Interviewer: The target is the ribosomal silencing factor RsfS from Actinomycetota.

Target sequence: MSAAPESLKMAEVAALAAADKLGHDITVIDVSEQLVITDLFVIASADNERQVNAIVDEVEDKLREAGHKPARREGTREGRWVLLDYVDIVVHIQHAEERTLYALDRMWKDCPVIEIEGL

Starting minibinder sequence: MSAAELASRNPLFHVLRFLARRHGEDVGKLTKGKDREERDKIAEAALEEYIRKARKAAKNFGISEEEAEAFIEELREIFEEVLEEAEAAQ

The predicted pose of the binder on its target:
């Protein structure tokens, strides 16, 4: 089963919001075949904890403007990573040092990558 | 920092913990109000499928079998705890 059109629109909003705050290595992965409970995983990296938080704030702001609020938020303690659960998509913002040590997208290596225009 | 603390920073672990919590909550909503036999059947089937996917994810990530099995015990505990909490919720 493929990701729903609204899920794709949400992922585009989140990915572009991360780019607006200079997030990098922004990747959207279609996990709908592997995970029943969500459609898309949006991954972005930042160079420091302040930037992680700035990206999170922008993602939340832009998705709220589009009518979406997160069901859950995790990982805000040290700013090394933040996970935002929007039910149909999950947004994961992490410190770049974590990205180079742990290639999170390897977890989903069998899943299609979605291209977002404007990145 | 201890080895356990370094391992806890691995995004595989926090993502899988997050998925275990969310899945346990969703399943607990399904099992709420069912008799014990039906509840246990649904919960066990859901947990087994989740654990199978978690093992695949750990293998894809390159986690050793020993480390993966230790972590899977933690995921099992999380799933069961959250499921019971969801069943008890108003």
């Amino acid at each position: 089963m493929s990701a729903a059109p609204e899920s794709l629109k949400m992922a585009e909003v989140a990915a572009l919001a991360a780019a607006d705050k200079l997030g990098h290595d922004i990747t959207v992965i279609d996990v709908s075949e592997q995970l029943v409970i969500t459609d898309l995983f949006v991954i972005a990296s930042a160079d420091n904890e302040r930037q992680v938080n700035a990206i999170v704030d922008e993602v939340e702001d832009k998705l709220r403007e589009a009518g979406h609020k997160p069901a859950r938020r995790e990982g805000t303690r040290e700013g090394r990573w933040v996970l935002l659960d929007y039910v149909d998509i999950v947004v994961h913002i992490q410190h770049a040092e974590e990205r180079t040590l742990y290639a999170l997208d390897r977890m989903w290596k069998d899943c299609p990558v979605i291209e977002i225009e404007g990145l | 920092m201890s080895a356990a603390e370094l391992a806890s920073r691995n995004p595989l672990f926090h993502v899988l913990r997050f998925l275990a919590r969310r899945h346990g909550e969703d399943v607990g909503k399904l099992t709420k109000g069912k008799d014990r036999e039906e509840r246990d059947k649904i919960a066990e089937a859901a947990l087994e499928e989740y654990i199978r996917k978690a093992r695949k994810a750990a293998k894809n990530f390159g986690i050793s079998e020993e480390e993966a099995e230790a972590f899977i015990e933690e995921l099992r505990e999380i799933f069961e705890e959250v499921l019971e909490e969801a069943e008890a919720a108003q």

None of these binders has been made or tested; all structures and binding effects are predictions.

What does the binder swap A57Y do?

Designer: It is predicted to boost binding greatly. In the binder's third helix, alanine reaches only the target's M107. Tyrosine keeps that contact, lies against target residues L35 and W108, and hydrogen-bonds to Q34. The ring probably fills a hydrophobic space that alanine leaves open. This variant becomes the current lead.

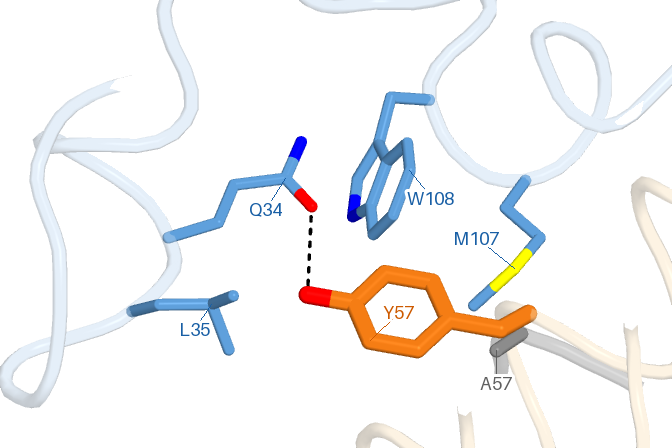
A57Y, with the old side chain gray, the new one orange, and target residues Q34, L35, M107 and W108 blue. These views use one predicted model apiece and draw its polar contacts as dashes; the text goes by what most predictions agree on, which may be fewer bonds.

Interviewer: Starting from there, what about L19K with Y57D?

Designer: That pair is predicted to diminish binding sharply. Binder L19 normally touches the target's L35 and I37, while Y57 covers the adjoining hydrophobic patch. The variant has no reliable placement, so its contacts are unknown. Burying charges there is probably costly, but the two swaps can't be judged separately.

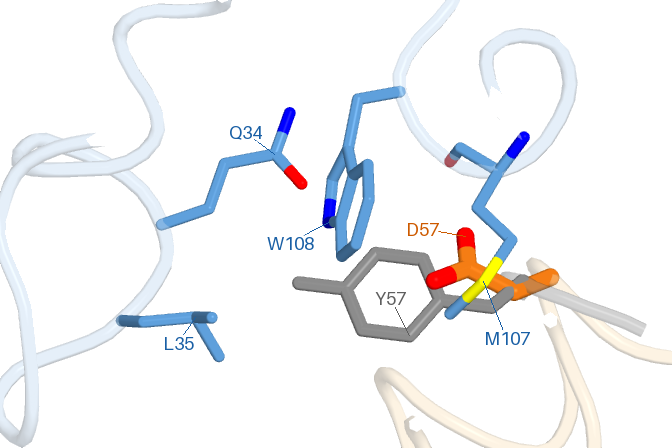
Y57D beside target Q34, L35, M107 and W108, with the variant superimposed on the earlier design's pose.

Interviewer: How do H14V and R22Q fare together?

Designer: They are predicted to diminish binding substantially. Valine keeps histidine's contact with target W81 but loses the packing and hydrogen bond with H92. Glutamine hydrogen-bonds to the target's T38 and D85, giving up arginine's salt bridge to D85 and its bond to the I37 backbone. Either set of losses could matter.

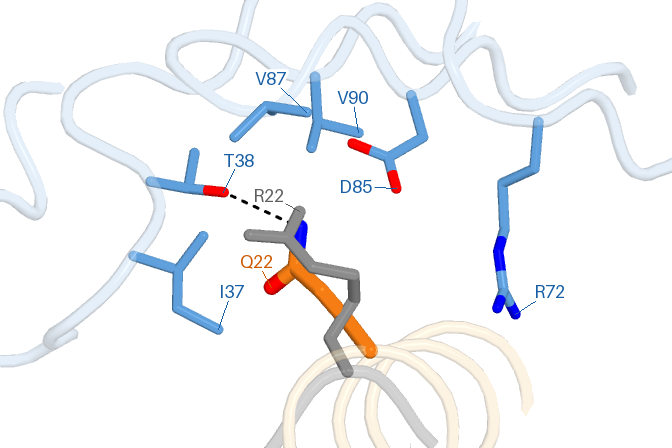
R22Q among target residues I37, T38, R72 and D85.

Interviewer: What happens with Y57L?

Designer: Predicted binding is greatly diminished. Leucine touches the target's Q34 and L35, but it misses M107 and W108 and makes no hydrogen bond to Q34. The binder also shifts on the target. Being hydrophobic seems insufficient here without tyrosine's reach or polar tip.

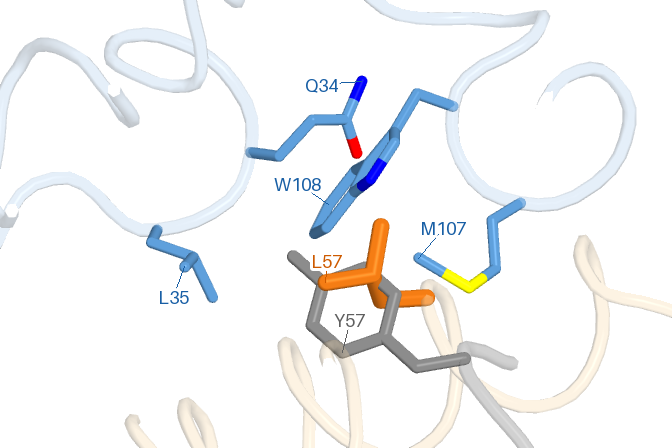
Y57L with target residues Q34, L35, M107 and W108.

Interviewer: And H14W?

Designer: This swap is predicted to diminish binding heavily. Tryptophan still meets target W81, but it contacts G75 and T76 in place of H92. Valine loses the same partner, which suggests that histidine's compact, polar ring suits the job of resting on target W81 while bonding to H92.

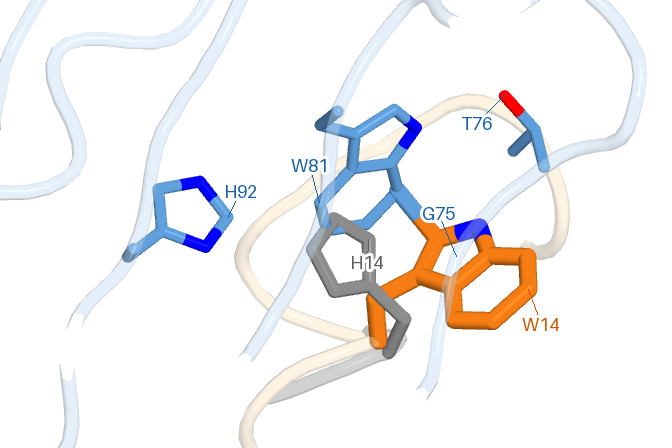
H14W near the target's G75, T76, W81 and H92.

Interviewer: What does R22M do?

Designer: It is predicted to diminish binding by a wide margin, and no dependable bound arrangement emerges. Methionine is long and flexible like arginine, but its side chain can neither pair with the charge of target D85 nor donate a hydrogen bond to the I37 backbone. I infer that those polar links help anchor the binder's second helix.

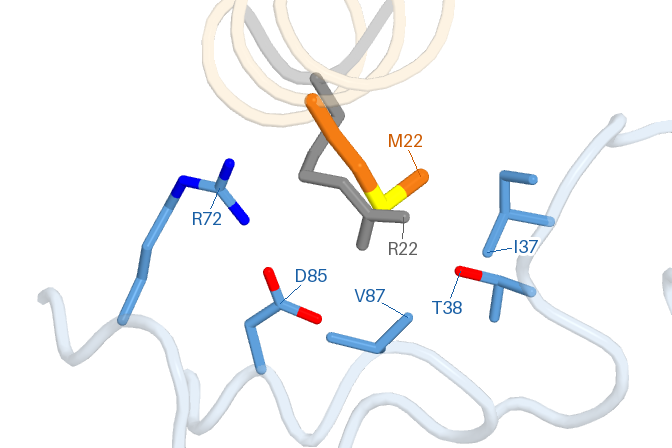
R22M with target residues I37, R72 and D85.

Interviewer: Suppose R21E comes with F61Y.

Designer: Together they are predicted to diminish binding strongly. Binder R21 forms a salt bridge with target E74, and glutamate turns that into a meeting of negative charges. At binder position 61, tyrosine retains the target's Y102 and L104 but loses A103, R106 and M107. Repulsion is a plausible cause, though this variant cannot establish it.

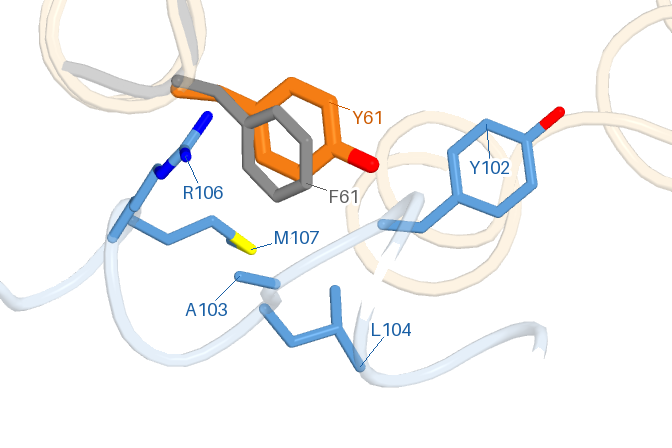
F61Y beside target Y102, A103, L104, R106 and M107.

Interviewer: What about L12T?

Designer: Binding is predicted to diminish a great deal. Threonine keeps leucine's contact with target M107 and adds L104, so the local contacts don't explain it. Binder R9 does lose its interactions with the target's E97 and E98, and a hydroxyl may sit poorly among hydrophobic neighbors, but neither cause is certain.

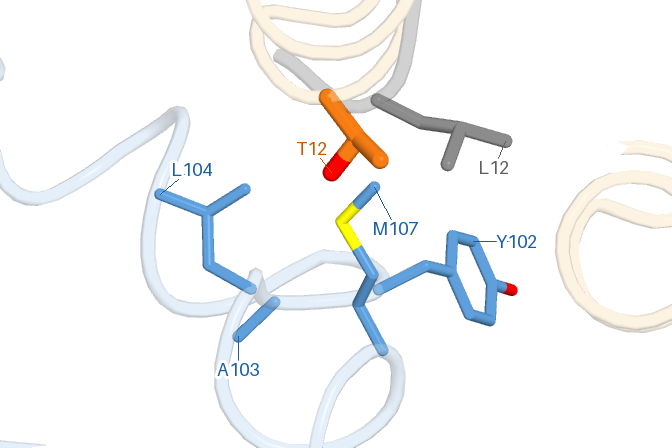
L12T near target residues L104 and M107.

Interviewer: And F61Y by itself?

Designer: Predicted binding is essentially unchanged. Tyrosine keeps most of phenylalanine's packing, losing target L104 while adding a hydrogen bond to the Y102 backbone. That points to R21E, alone or in combination, as the trouble in the earlier pair. The current lead keeps F61.

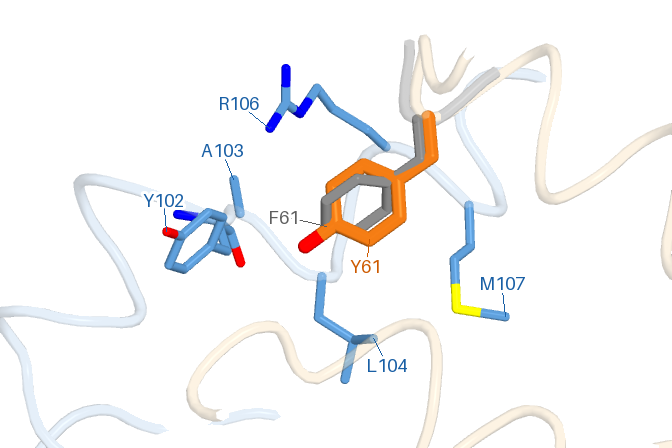
F61Y with the target's Y102, A103, L104, R106 and M107.

Interviewer: How does P11Q with F18Y turn out?

Designer: The combination is predicted to diminish binding severely. Proline rests on the target's Y102 and L104, whereas glutamine touches W81 and hydrogen-bonds to H92. At binder position 18, tyrosine gains target R72 and a hydrogen bond to D85 but loses V90. The new polar bonds may not repay the lost hydrophobic packing, though I can't apportion the effect.

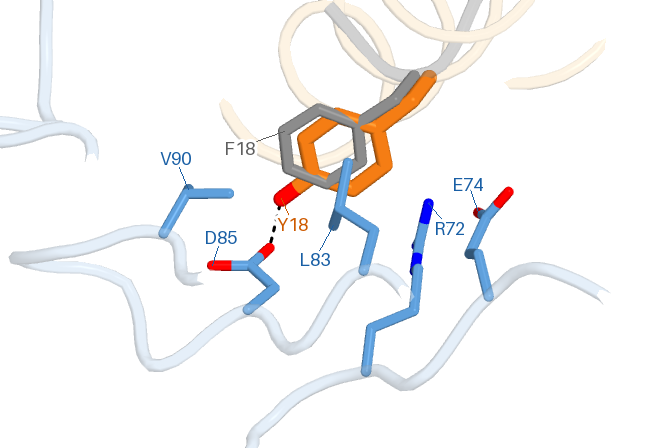
F18Y among target residues R72, E74, L83, D85 and V90.

Interviewer: What comes of D26Y with R52E?

Designer: This pair is predicted to boost binding. Aspartate only grazes target I37, while tyrosine lies against both V36 and I37, whose nonpolar side chains should suit a ring better than a charge. Binder position 52 makes no lasting target contact before or after. The added packing is the likelier explanation, but neither swap appears alone. Both join A57Y in the current lead.

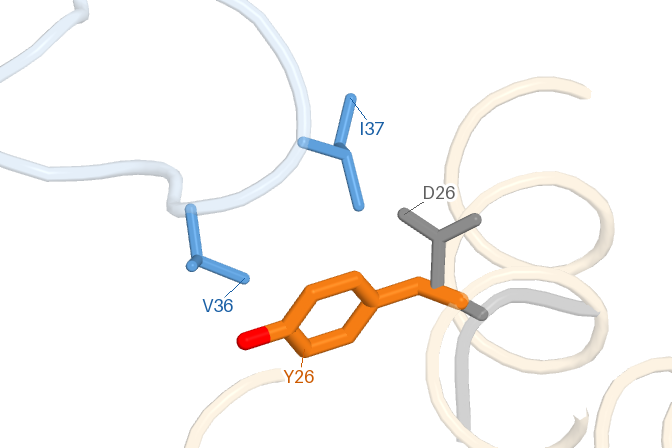
D26Y next to the target's V36 and I37.

Interviewer: On that design, what do V15E and E25P do?

Designer: They are predicted to diminish binding greatly. Binder V15 nestles among the target's F41, L104 and M107. Glutamate brings a charge into that hydrophobic site, losing M107 although it hydrogen-bonds to target W108. Proline removes the salt bridge between binder E25 and target R72 and may disturb the helix. The binder also shifts, and its H14 no longer hydrogen-bonds to target H92. Either swap could be responsible.

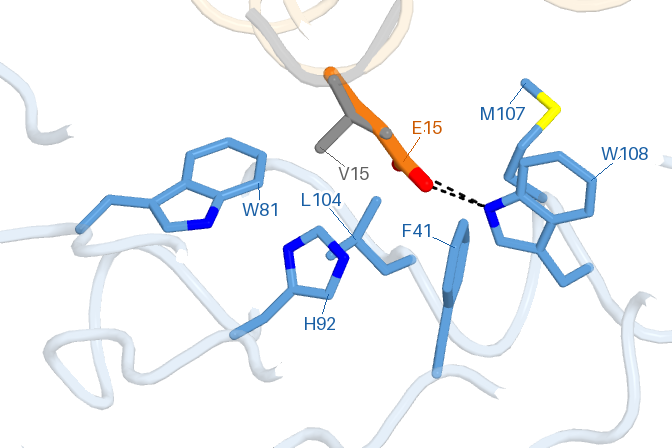
V15E with target residues F41, L104, M107 and W108.

Interviewer: What if Y57A restores the starting residue?

Designer: That reversal is predicted to diminish binding steeply. Alanine touches only target M107, giving up the packing on L35 and W108 and the hydrogen bonds that tyrosine now makes to both Q34 and W108. Even with the newer swaps, the interface appears to depend on this tyrosine.

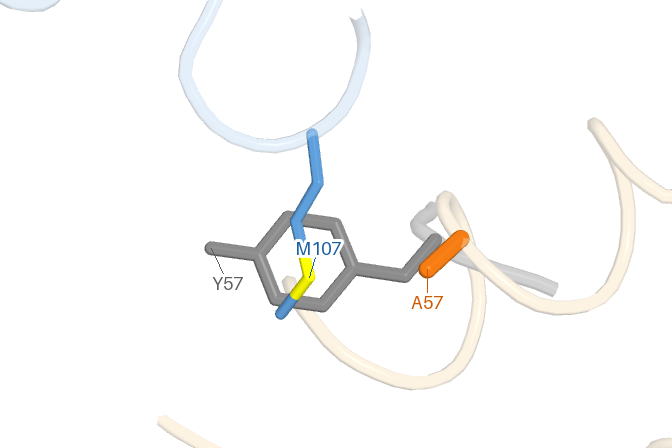
Y57A beside target M107, with the old binder superimposed on the new pose.

Interviewer: How about K53F?

Designer: Predicted binding is much diminished. Lysine touches just the target's Q34, while phenylalanine also reaches L35, M107 and W108. Those are already partners of binder Y57, which now loses its contact with target L35. The two rings may be competing for one patch, so extra contacts need not mean a better fit.

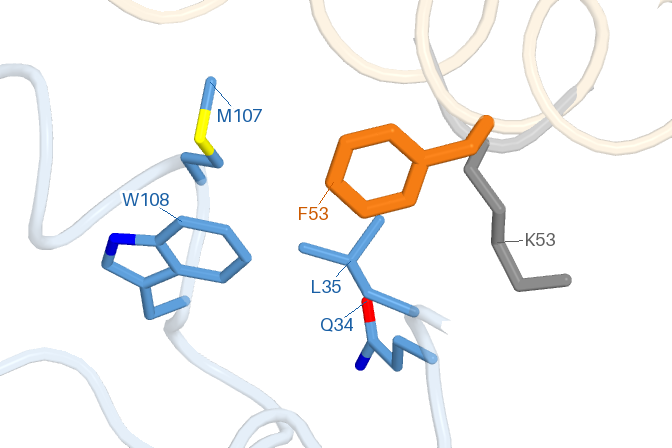
K53F near target Q34, L35, M107 and W108.

Interviewer: And R9Y together with R22Y?

Designer: These swaps are predicted to diminish binding drastically. In the current lead, R9 forms a salt bridge with target E98, and R22 forms one with target D85. The variant can't be placed with confidence, so I can't describe its contacts. Losing both charge pairs is a reasonable explanation, consistent with the other replacements of R22.

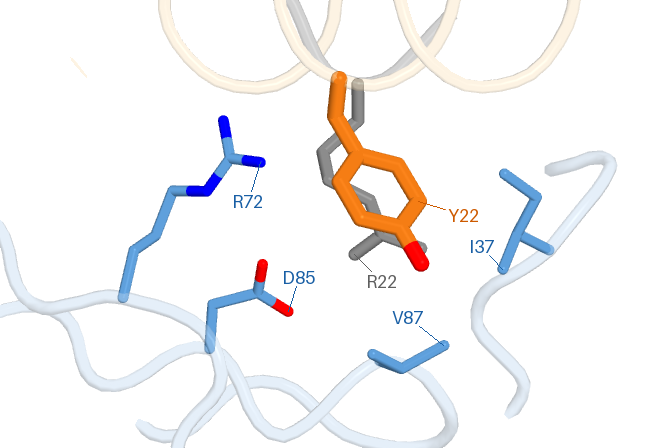
R22Y with the target's I37, R72, D85 and V87.

Interviewer: What is the effect of Y57F?

Designer: Removing that hydroxyl is predicted to diminish binding sharply. Phenylalanine still lies against the target's Q34, L35, M107 and W108, but the hydrogen bonds to Q34 and W108 disappear. Taken with alanine and leucine, this suggests the site needs the ring and its polar tip together.

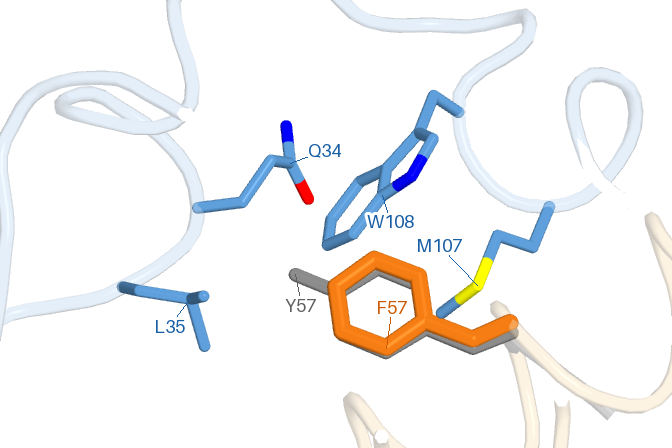
Y57F among target residues Q34, L35, M107 and W108.

Interviewer: What about H14Q with Y26N?

Designer: Binding is predicted to diminish substantially. Glutamine touches and hydrogen-bonds to target W81 but loses H92, as valine and tryptophan do. Asparagine keeps target I37 and lets go of V36. Both changes remove plausible supports, and their shares can't be separated.

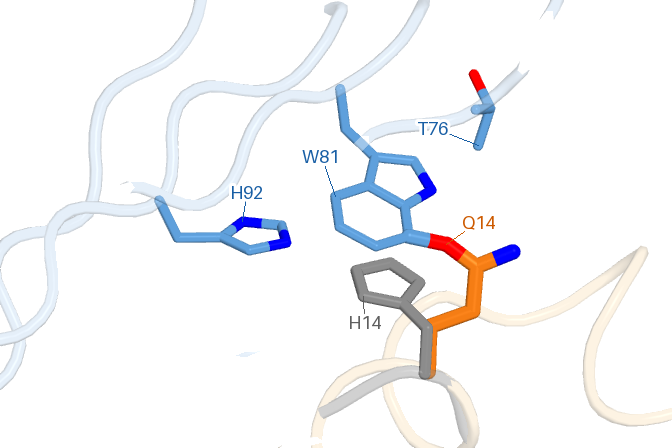
H14Q near the target's T76, W81 and H92.

Interviewer: How does K56L fare?

Designer: It leaves predicted binding about level. Lysine's salt bridge with target D110 goes, and leucine merely brushes Q34. That bridge apparently adds little, perhaps because water competes for the charges. The current lead retains K56.

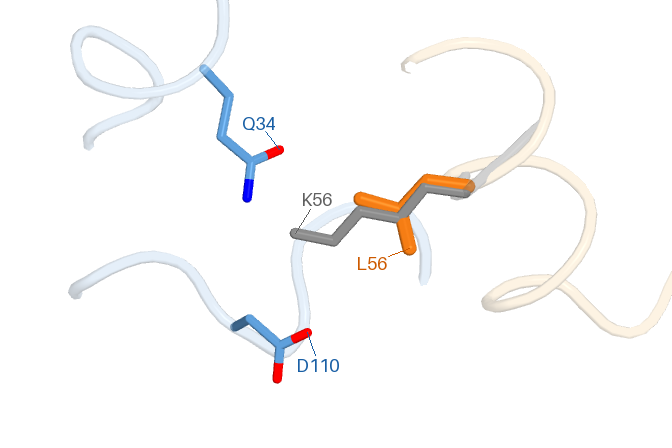
K56L with target residues Q34 and D110.

Interviewer: And V15A?

Designer: It is predicted to diminish binding heavily. Alanine keeps target M107 but no longer reaches F41 or L104. Without valine's branches, this hydrophobic site is probably underfilled.

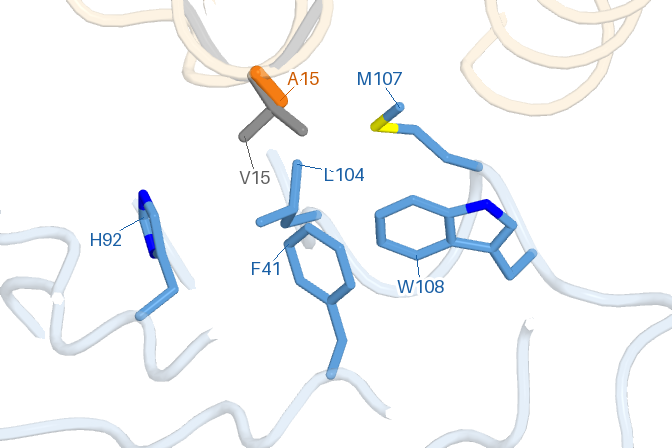
V15A beside target F41, L104 and M107.

Interviewer: Which design comes out best overall?

Designer: The one carrying A57Y, D26Y and R52E. Together these swaps are predicted to boost binding greatly over the start, and the interface is modelled with confidence.

Final sequence: MSAAELASRNPLFHVLRFLARRHGEYVGKLTKGKDREERDKIAEAALEEYIEKARKYAKNFGISEEEAEAFIEELREIFEEVLEEAEAAQ

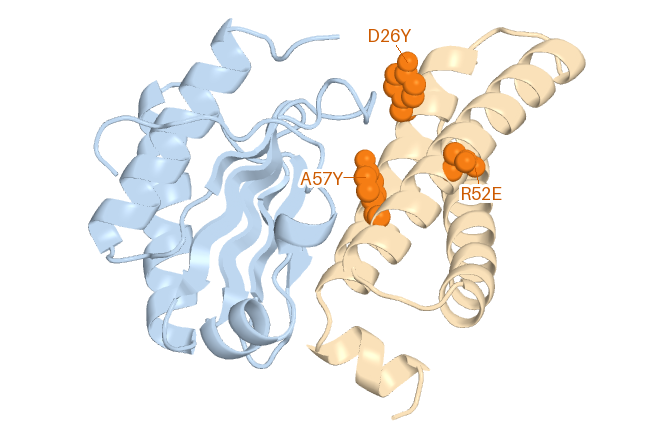
The whole final complex, with the target pale blue, the binder pale orange, and the side chains changed by D26Y, R52E and A57Y as orange spheres.

Interviewer: What does this target want from a binder?

Designer: The predictions favor well-fitted hydrophobic packing secured by specific polar bonds. On the binder's third helix, the clearest preference is tyrosine at 57, covering the target's L35, M107 and W108 while hydrogen-bonding to Q34 and W108. Binder position 61 accepts phenylalanine or tyrosine, and 56 can do without its salt bridge.

On the second helix, they favor leucine at 12 against target M107, histidine at 14 against target W81 and H92, valine at 15 among target F41, L104 and M107, and arginine at 22 for target D85 and the I37 backbone. Evidence from paired swaps, which is less certain, supports tyrosine at binder position 26 and keeping the binder's F18, L19 and R21.

They disfavor putting charged or polar side chains into the hydrophobic sites, shrinking binder positions 15 or 57, removing the hydroxyl at 57, and adding a neighboring phenylalanine at 53. An acidic side chain facing target E74 is probably also best avoided.